# Mutating a helical minibinder against NusB

The surface this binder covers on NusB, a transcription antitermination protein from an Acholeplasmataceae bacterium, is formed by several helices and their neighboring loops. The helices present isoleucine, methionine and aromatic side chains, while the loops add acidic groups.

Target sequence: MKRTNSRIMAMIVLYNYEITNEINIKSIEEMIDDNDFAYDKDFTSALIKGILENTEEIDYIISTNLENYTIDRLSYIDRNLIRIGVFEMMKTDTPKNIIINEIIEISKIFTEISGYQTSKFNNALLDKIAQRIYDGK

Starting binder, 67 residues: ERRRRRRRRRRRDSGDLRERLRRIYRVFKEILRLMQRAEDDDDGGSEEDAAELRRLRREFRELVDEP

Modelled complex:
């Protein structure tokens, strides 16, 4: 799944950016150095660039659809995964159902722990945001 | 506990951060490897691989939750 892997790469690069304030995609790619992990470098770069250029708008949408929860209380992995989904819904022609399904599958892998279904929370948030984005069209 | 505030940051930012990121990426890489193996092999979801993936996902979450 080249597109899914591209989103996963964007997620970890944006996580790294939260921690280091540097975009280190090449360094991360070299550390992973996995011949079986195929991803679309152009798509990953477009996601990262698009999110960084539109962070205020994206974070505003996320913040206004969270209840009793601020965006800075989301883990770095969770918030950046949601940012990817929101960016794609706002700025690309990828169908929303594909976007949400992809983000939630990644969430199930990387954000869930025993006893708490983070992916269920993230799904509800993305559904709510999608209603807001697509109802205005 | 009272040591969690000290973990917030010891201002030893380059060494500790670099080591933590290395651990995160090692776990991340192994998760990707197991995901790819399961995708390539429909009934290759061996119980050993599933157990290892669960362990790695828990470790990944613990490593990334404490910035």
């Amino acid at each position: 799944m080249k597109r899914t892997n591209s989103r996963i790469m964007a997620m970890i690069v944006l996580y790294n950016y939260e921690i280091t304030n540097e975009i280190n995609i090449k360094s991360i790619e070299e550390m992973i150095d996995d011949n079986d992990f195929a991803y679309d470098k152009d798509f990953t770069s477009a996601l990262i660039k698009g999110i960084l250029e539109n962070t205020e708008e994206i974070d505003y949408i996320i913040s206004t659809n969270l209840e009793n929860y601020t965006i800075d209380r989301l883990s770095y992995i969770d918030r950046n995964l949601i940012r990817i989904g929101v960016f794609e819904m706002m700025k690309t022609d990828t169908p929303k159902n594909i976007i949400i399904n992809e983000i939630i599958e990644i969430s199930k892998i990387f954000t869930e722990i025993s006893g708490y279904q983070t992916s269920k929370f993230n799904n509800a948030l993305l559904d709510k945001i999608a209603q807001r984005i697509y109802d205005g069209k | 506990e009272r040591r969690r505030r000290r973990r917030r940051r010891r201002r030893r930012d380059s060494g500790d951060l670099r080591e933590r990121l290395r651990r995160i990426y090692r776990v991340f890489k192994e998760i990707l490897r197991l995901m790819q193996r399961a995708e390539d092999d429909d009934d290759g979801g061996s119980e050993e691989d599933a157990a290892e993936l669960r362990r790695l996902r828990r470790e990944f979450r613990e490593l990334v939750d404490e910035p």

The binder meets this surface with its second and third helices. In each trial, a script applies a set of mutations to the best design so far. All structures and binding effects here are computed, and only experiments could confirm them. Residues belong to the binder unless identified as the target's.

## Trial 1: R61I and V64T

In helix 3, R61 hydrogen-bonds to target S75, forms a salt bridge with target D78 and touches target T111 and I113. V64 rests against target Y15 and I77.

The pair is predicted to strengthen binding greatly and is carried forward. I61 lies along target F110, T111, E112 and I113, T64 keeps the valine's partners, and R57 gains a hydrogen bond to the backbone of target E112. A compact nonpolar side chain may fit this loop well enough to outweigh the lost polar contacts, although neither mutation is tested alone.

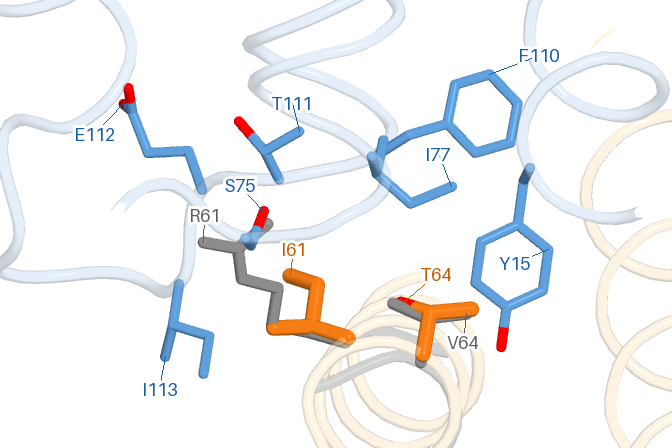
R61I and V64T, with old side chains in gray, new ones in orange, and target Y15, S75, I77 and F110 to I113 in blue. Only one of the repeated predictions is pictured each time, with dashes for its possible hydrogen bonds; the description keeps to bonds found in a majority of the models.

## Trial 2: Y25W and F28Y

In helix 2, Y25 contacts target I12, I28 and M31 and hydrogen-bonds to target N16. F28 sits among target I8, I12, I32 and F110.

This variant ranks far lower and is discarded. It cannot be placed reliably on the target, so its contacts are unknown. Plausibly, tryptophan sacrifices the hydrogen bond while the new tyrosine pushes a hydroxyl into nonpolar surroundings.

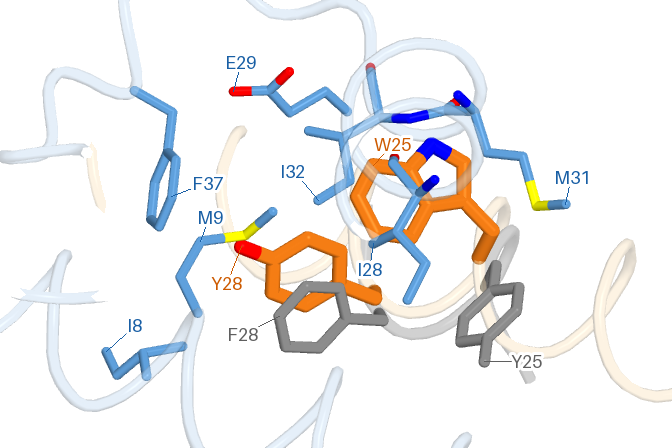
Y25W and F28Y laid onto the earlier design's pose, near target I8, I28, M31 and I32.

## Trial 3: I24P and R57A

I24 in helix 2 touches target Y15, and R57 in helix 3 hydrogen-bonds to the backbone of target K108, I109 and E112.

The calculation strongly disfavors the pair, which is dropped. No dependable binding geometry emerges. Either mutation could be responsible: proline tends to disrupt helices, and alanine cannot replace arginine's side-chain hydrogen bonds.

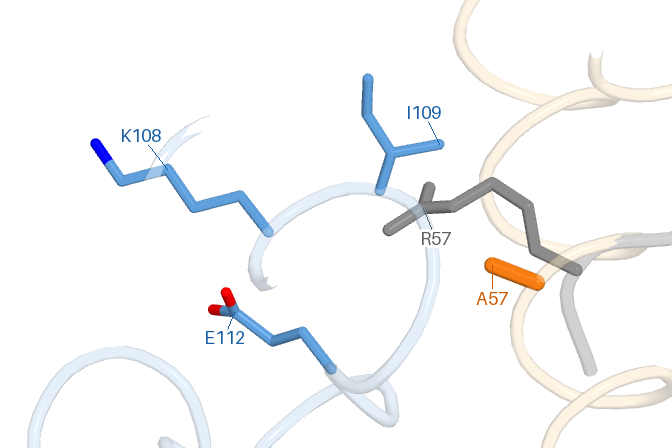
R57A beside target K108, I109 and E112.

## Trial 4: Y25R, F28M, K29R and L32I

These positions line one side of helix 2. Y25 and F28 share target I12, while F28, K29 and L32 surround target I32. L32 also reaches target F37.

The set is predicted to destabilize the complex severely and is not kept. The binder's placement is uncertain, but putting a charged arginine against nonpolar target residues while reshaping its neighbors is a likely cost.

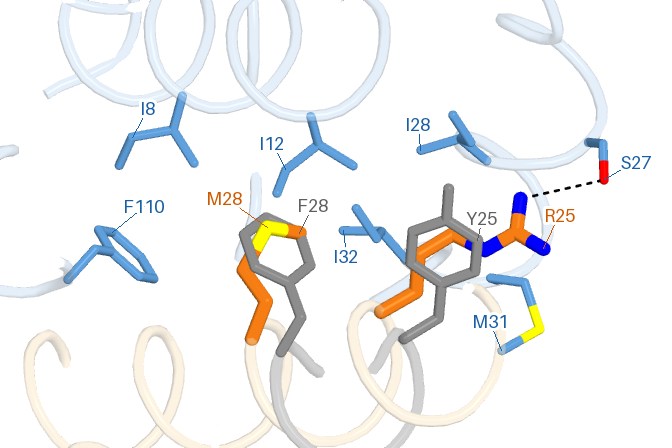
F28M and Y25R among target I8, I12, I28, M31, I32 and F110.

## Trial 5: F60Y and L63V

In helix 3, F60 nestles between target I12, I77 and F110, whereas L63 only grazes target Y15.

Predicted binding weakens sharply, leaving the best design so far unchanged. Without a trustworthy model of the complex, the explanation is tentative: the added hydroxyl may be buried with no partner, and valine suits helices less well than leucine.

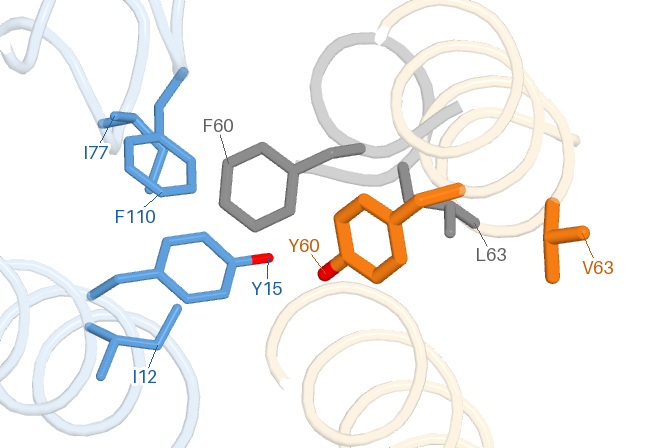
F60Y and L63V laid onto the earlier design's pose, with target I12, Y15, I77 and F110.

## Trial 6: F28V and K29R

The F28 ring contacts target I8, I12, I32 and F110, and its neighbor K29 leans on target I32.

This variant ranks higher and becomes the best design so far. V28 retains target I12 and I32, while R29 keeps target I32, reaches target D34 and hydrogen-bonds to the backbone of target M31. Nearby, L32 now meets target I8, Y25 meets target I32, and R22 meets target M31. The smaller valine may let helix 2 settle differently, though arginine's reach could also explain the gain.

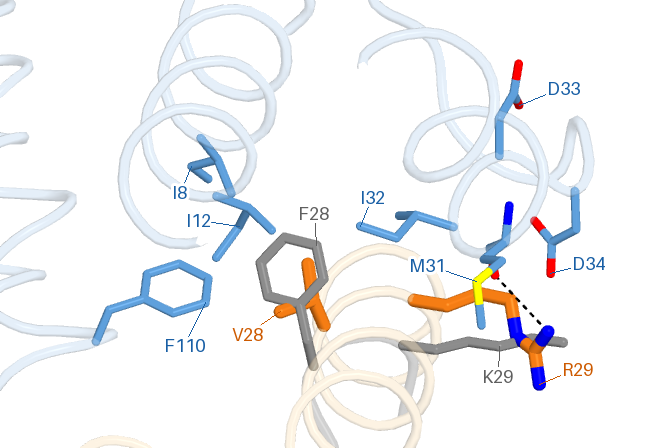
F28V and K29R with target I8, I12, M31, I32, D34 and F110.

## Trial 7: M35V and P67L

M35 in helix 2 spans target M1 and I109. P67, at the binder's C terminus, has no consistent target partner.

Together the mutations are predicted to diminish binding greatly, and both are dropped. V35 scarcely reaches target I109, and R29 loses its hydrogen bond, although L67 finds target I19 and Y76. New contacts at the tail apparently fail to offset the changes around helix 2.

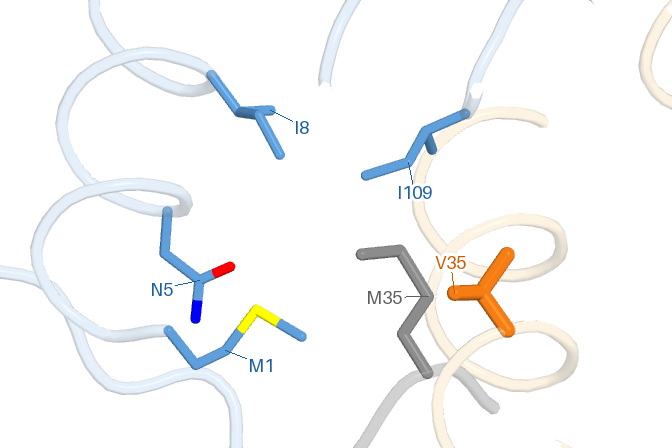
M35V near target M1, N5, I8 and I109.

## Trial 8: I31F, Q36L, I61M and L63E

On helix 2, I31 touches target F110 and Q36 touches target F37. On helix 3, I61 follows target F110 to I113 and L63 brushes target Y15.

The combination ranks far lower and is set aside. Its binding mode is unresolved. Changing both isoleucines beside target F110 may spoil the fit there, but no single mutation can be blamed.

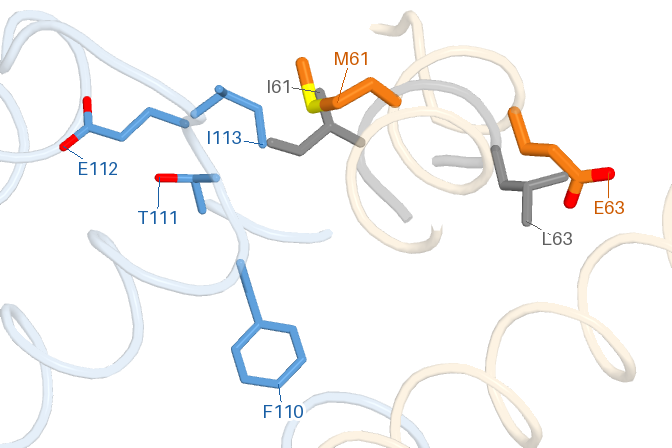
I61M and L63E laid onto the earlier design's pose, beside target F110 to I113.

## Trial 9: L17W, R29L, R57I and F60V

L17, early in helix 2, contacts target I19. R29 and R57 both hydrogen-bond to the target backbone, and F60 lies among target I12, I77 and F110.

A large loss of binding strength is predicted, so none of these is retained. The model offers no reliable arrangement. Leucine and isoleucine lack the arginines' donor groups, and valine probably underfills the space left by the ring.

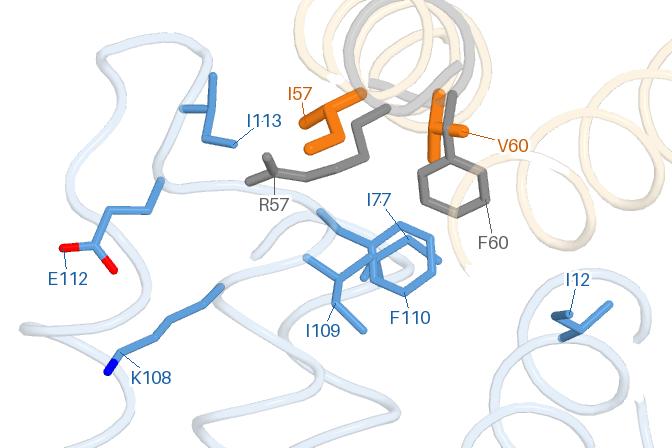
R57I and F60V with target I12, I77, K108, I109, F110 and E112.

## Trial 10: R33Y and R57Y

R33 in helix 2 lies against target D36, while R57 bonds to the backbone of target K108, I109 and E112.

The two tyrosines are heavily disfavored by the calculation and are discarded. Their contacts cannot be assigned with confidence. Arginine can donate hydrogen bonds to several carbonyls at a helix end, an arrangement that one hydroxyl at position 57 is unlikely to reproduce.

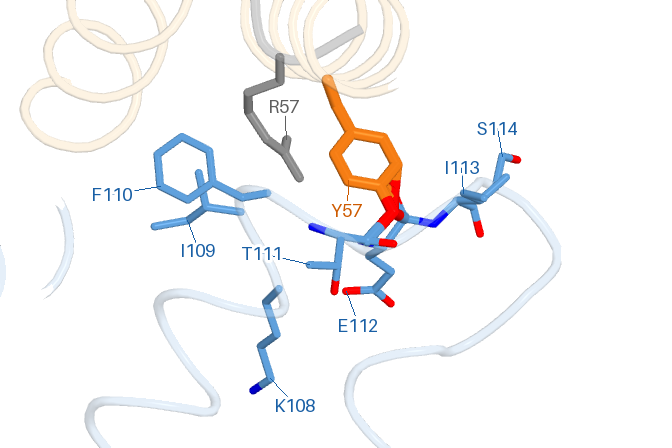
R57Y alongside target K108 to S114.

## Trial 11: R33N and Q36I

Both positions face a target loop, with R33 at target D36 and Q36 at target F37.

The variant ranks lower, and the best design so far stands. N33 hydrogen-bonds to target D34, I36 touches target D36, and R58 loses contact with target I113. Removing a positive charge and adding a nonpolar group beside this acidic loop may cost more than the new bond returns.

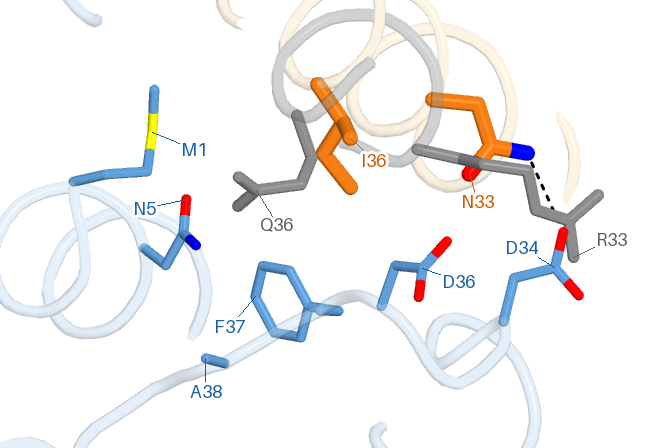
Q36I and R33N near target D34, D36 and F37.

## Trial 12: L21F and R29K

L21 in helix 2 contacts target Y15 and I19. R29 touches target I32 and D34 and bonds to the backbone of target M31.

These mutations are predicted to weaken binding and are not adopted. F21 adds target N16 and T20 to the leucine's partners. K29 stays against target I32 and D34 but lacks the hydrogen bond, and R33 leaves target D36. Those losses may matter, or the ring may suit its polar neighbors poorly.

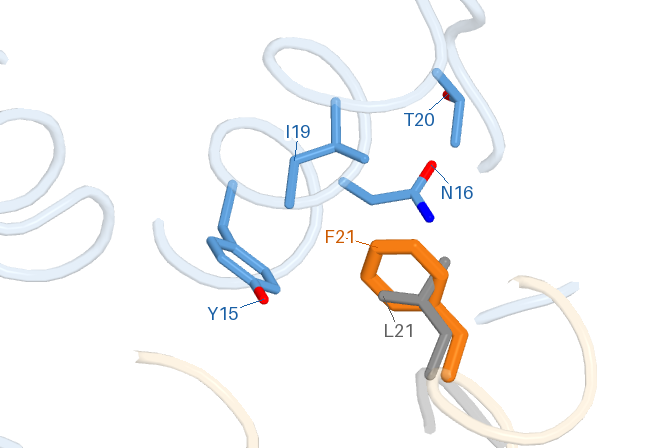
L21F with target Y15, N16, I19 and T20.

## Trial 13: Q36W and R58L

Q36 sits against target F37, and R58 in helix 3 against target I113.

The calculation disfavors this pair, so it is left behind. W36 instead contacts target M1 and N5, hydrogen-bonding to the latter, while L58 keeps target I113. However, M35 loses target M1, R33 loses target D36, and R29 loses its hydrogen bond. The bulky indole may gain its contacts at its neighbors' expense.

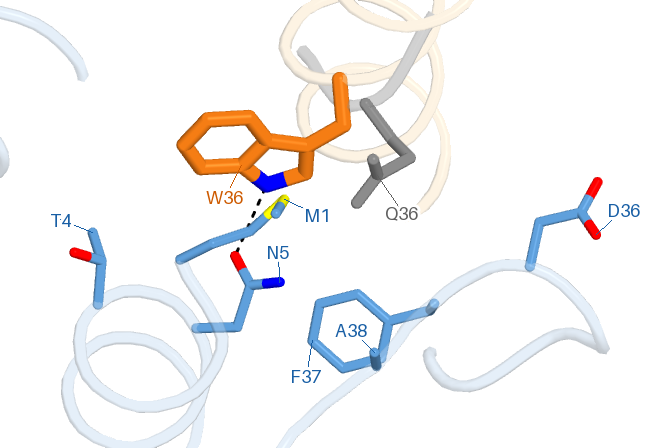
Q36W near target M1, N5, D36 and F37.

## Trial 14: R2E, R5Q, R22N and D42P

R2 and R5 in helix 1 and D42 in a loop make no persistent target contact. R22 in helix 2 touches target M31.

The set is predicted to stabilize the complex and is carried forward. N22 still touches target M31 and the other three remain off the interface, so contacts do not explain the result. Reduced repulsion within the arginine-rich first helix or a stiffer loop might contribute.

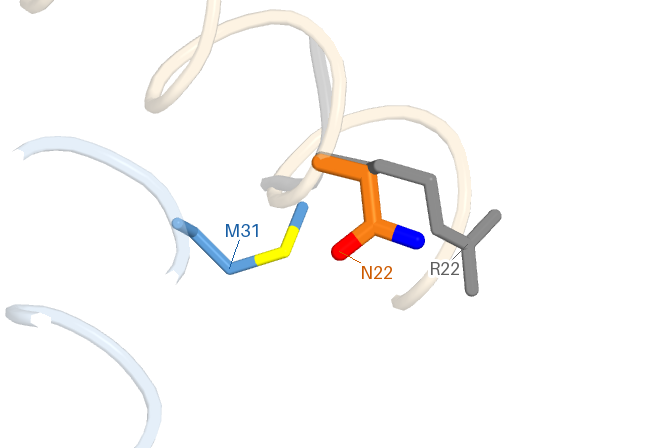
R22N beside target M31.

## Trial 15: L17I, M35V, Q36K and I61R

L17 contacts target I19, M35 contacts target M1 and I109, and Q36 contacts target F37. I61 runs along target F110 to I113.

Ranking lower than the best design so far, this variant is dropped. I17 and V35 make only glancing contacts, K36 has no regular partner, and R61 retains just target I113. R57 also loses its bond to target E112. Looser packing across several sites is the likely cause.

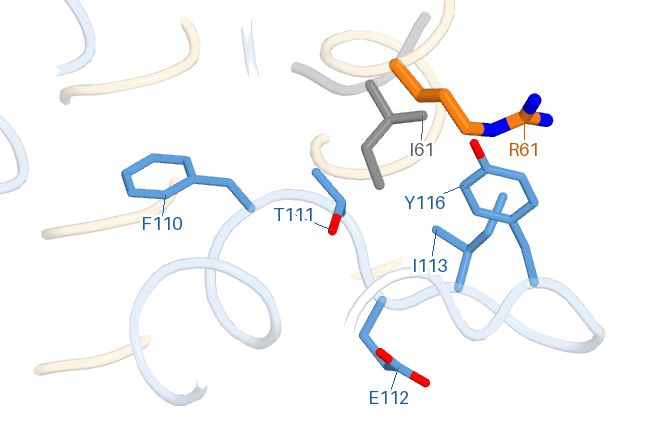
I61R with target F110 to I113 and Y116.

## Trial 16: Y25F, R29Y, L32F and R58F

Y25 hydrogen-bonds to target N16 amid target I12, I28, M31 and I32. R29 touches target I32 and D34, L32 touches target I8 and F37, and R58 touches target I113.

The four mutations are predicted to diminish binding substantially and are not kept. F25 loses the hydrogen bond and trades target I12 for M9, while F32 trades target I8 for N5. Y29 contacts target I32, D36 and F37 and bonds to the backbone of target D33, and F58 stays on target I113. The new rings may shift helix 2, with no hydroxyl at position 25 to hold it in register.

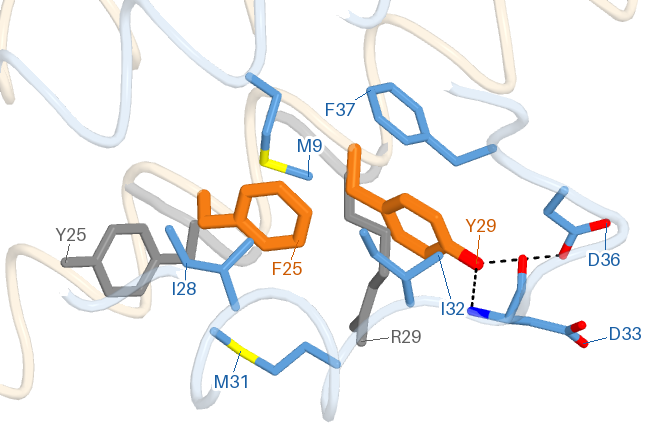
Y25F and R29Y with target M9, I28, M31, I32, D33, D36 and F37.

## The design with R2E, R5Q, R22N, F28V, K29R, D42P, R61I and V64T

The best design overall combines trials 1, 6 and 14. It ranks far higher than the start, and its interface is predicted with confidence.

Final sequence: EERRQRRRRRRRDSGDLRERLNRIYRVVREILRLMQRAEDDPDGGSEEDAAELRRLRREFIELTDEP

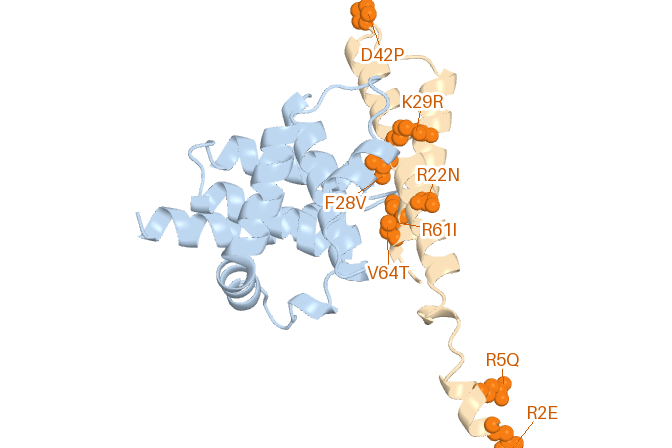
The whole final complex, with the target in pale blue, the binder in pale orange and side chains that differ from the start as orange spheres.

## What the predictions favor against NusB

The predictions favor a nonpolar center of mostly aliphatic side chains. V28, I31, L32 and the F60 ring together cover target I8, I12, I32, F37, I77 and F110. Isoleucine at position 61 follows the adjoining target loop, and a long methionine at 35 reaches target M1 and I109.

Around that center, the favored side chains are polar: tyrosine at 25 to hydrogen-bond with target N16, arginine at 57 for the backbone of target K108, I109 and E112, and arginines at 29 and 33 beside target D34 and D36. Every variant replacing Y25, R57 or F60 ranks far lower, although mutations always come in groups, so individual roles remain inferences.

The calculations argue against proline within helix 2, shortening M35, replacing Q36, and adding bulky rings along helix 2. On this surface, a larger side chain can gain contacts while the design as a whole loses predicted binding strength.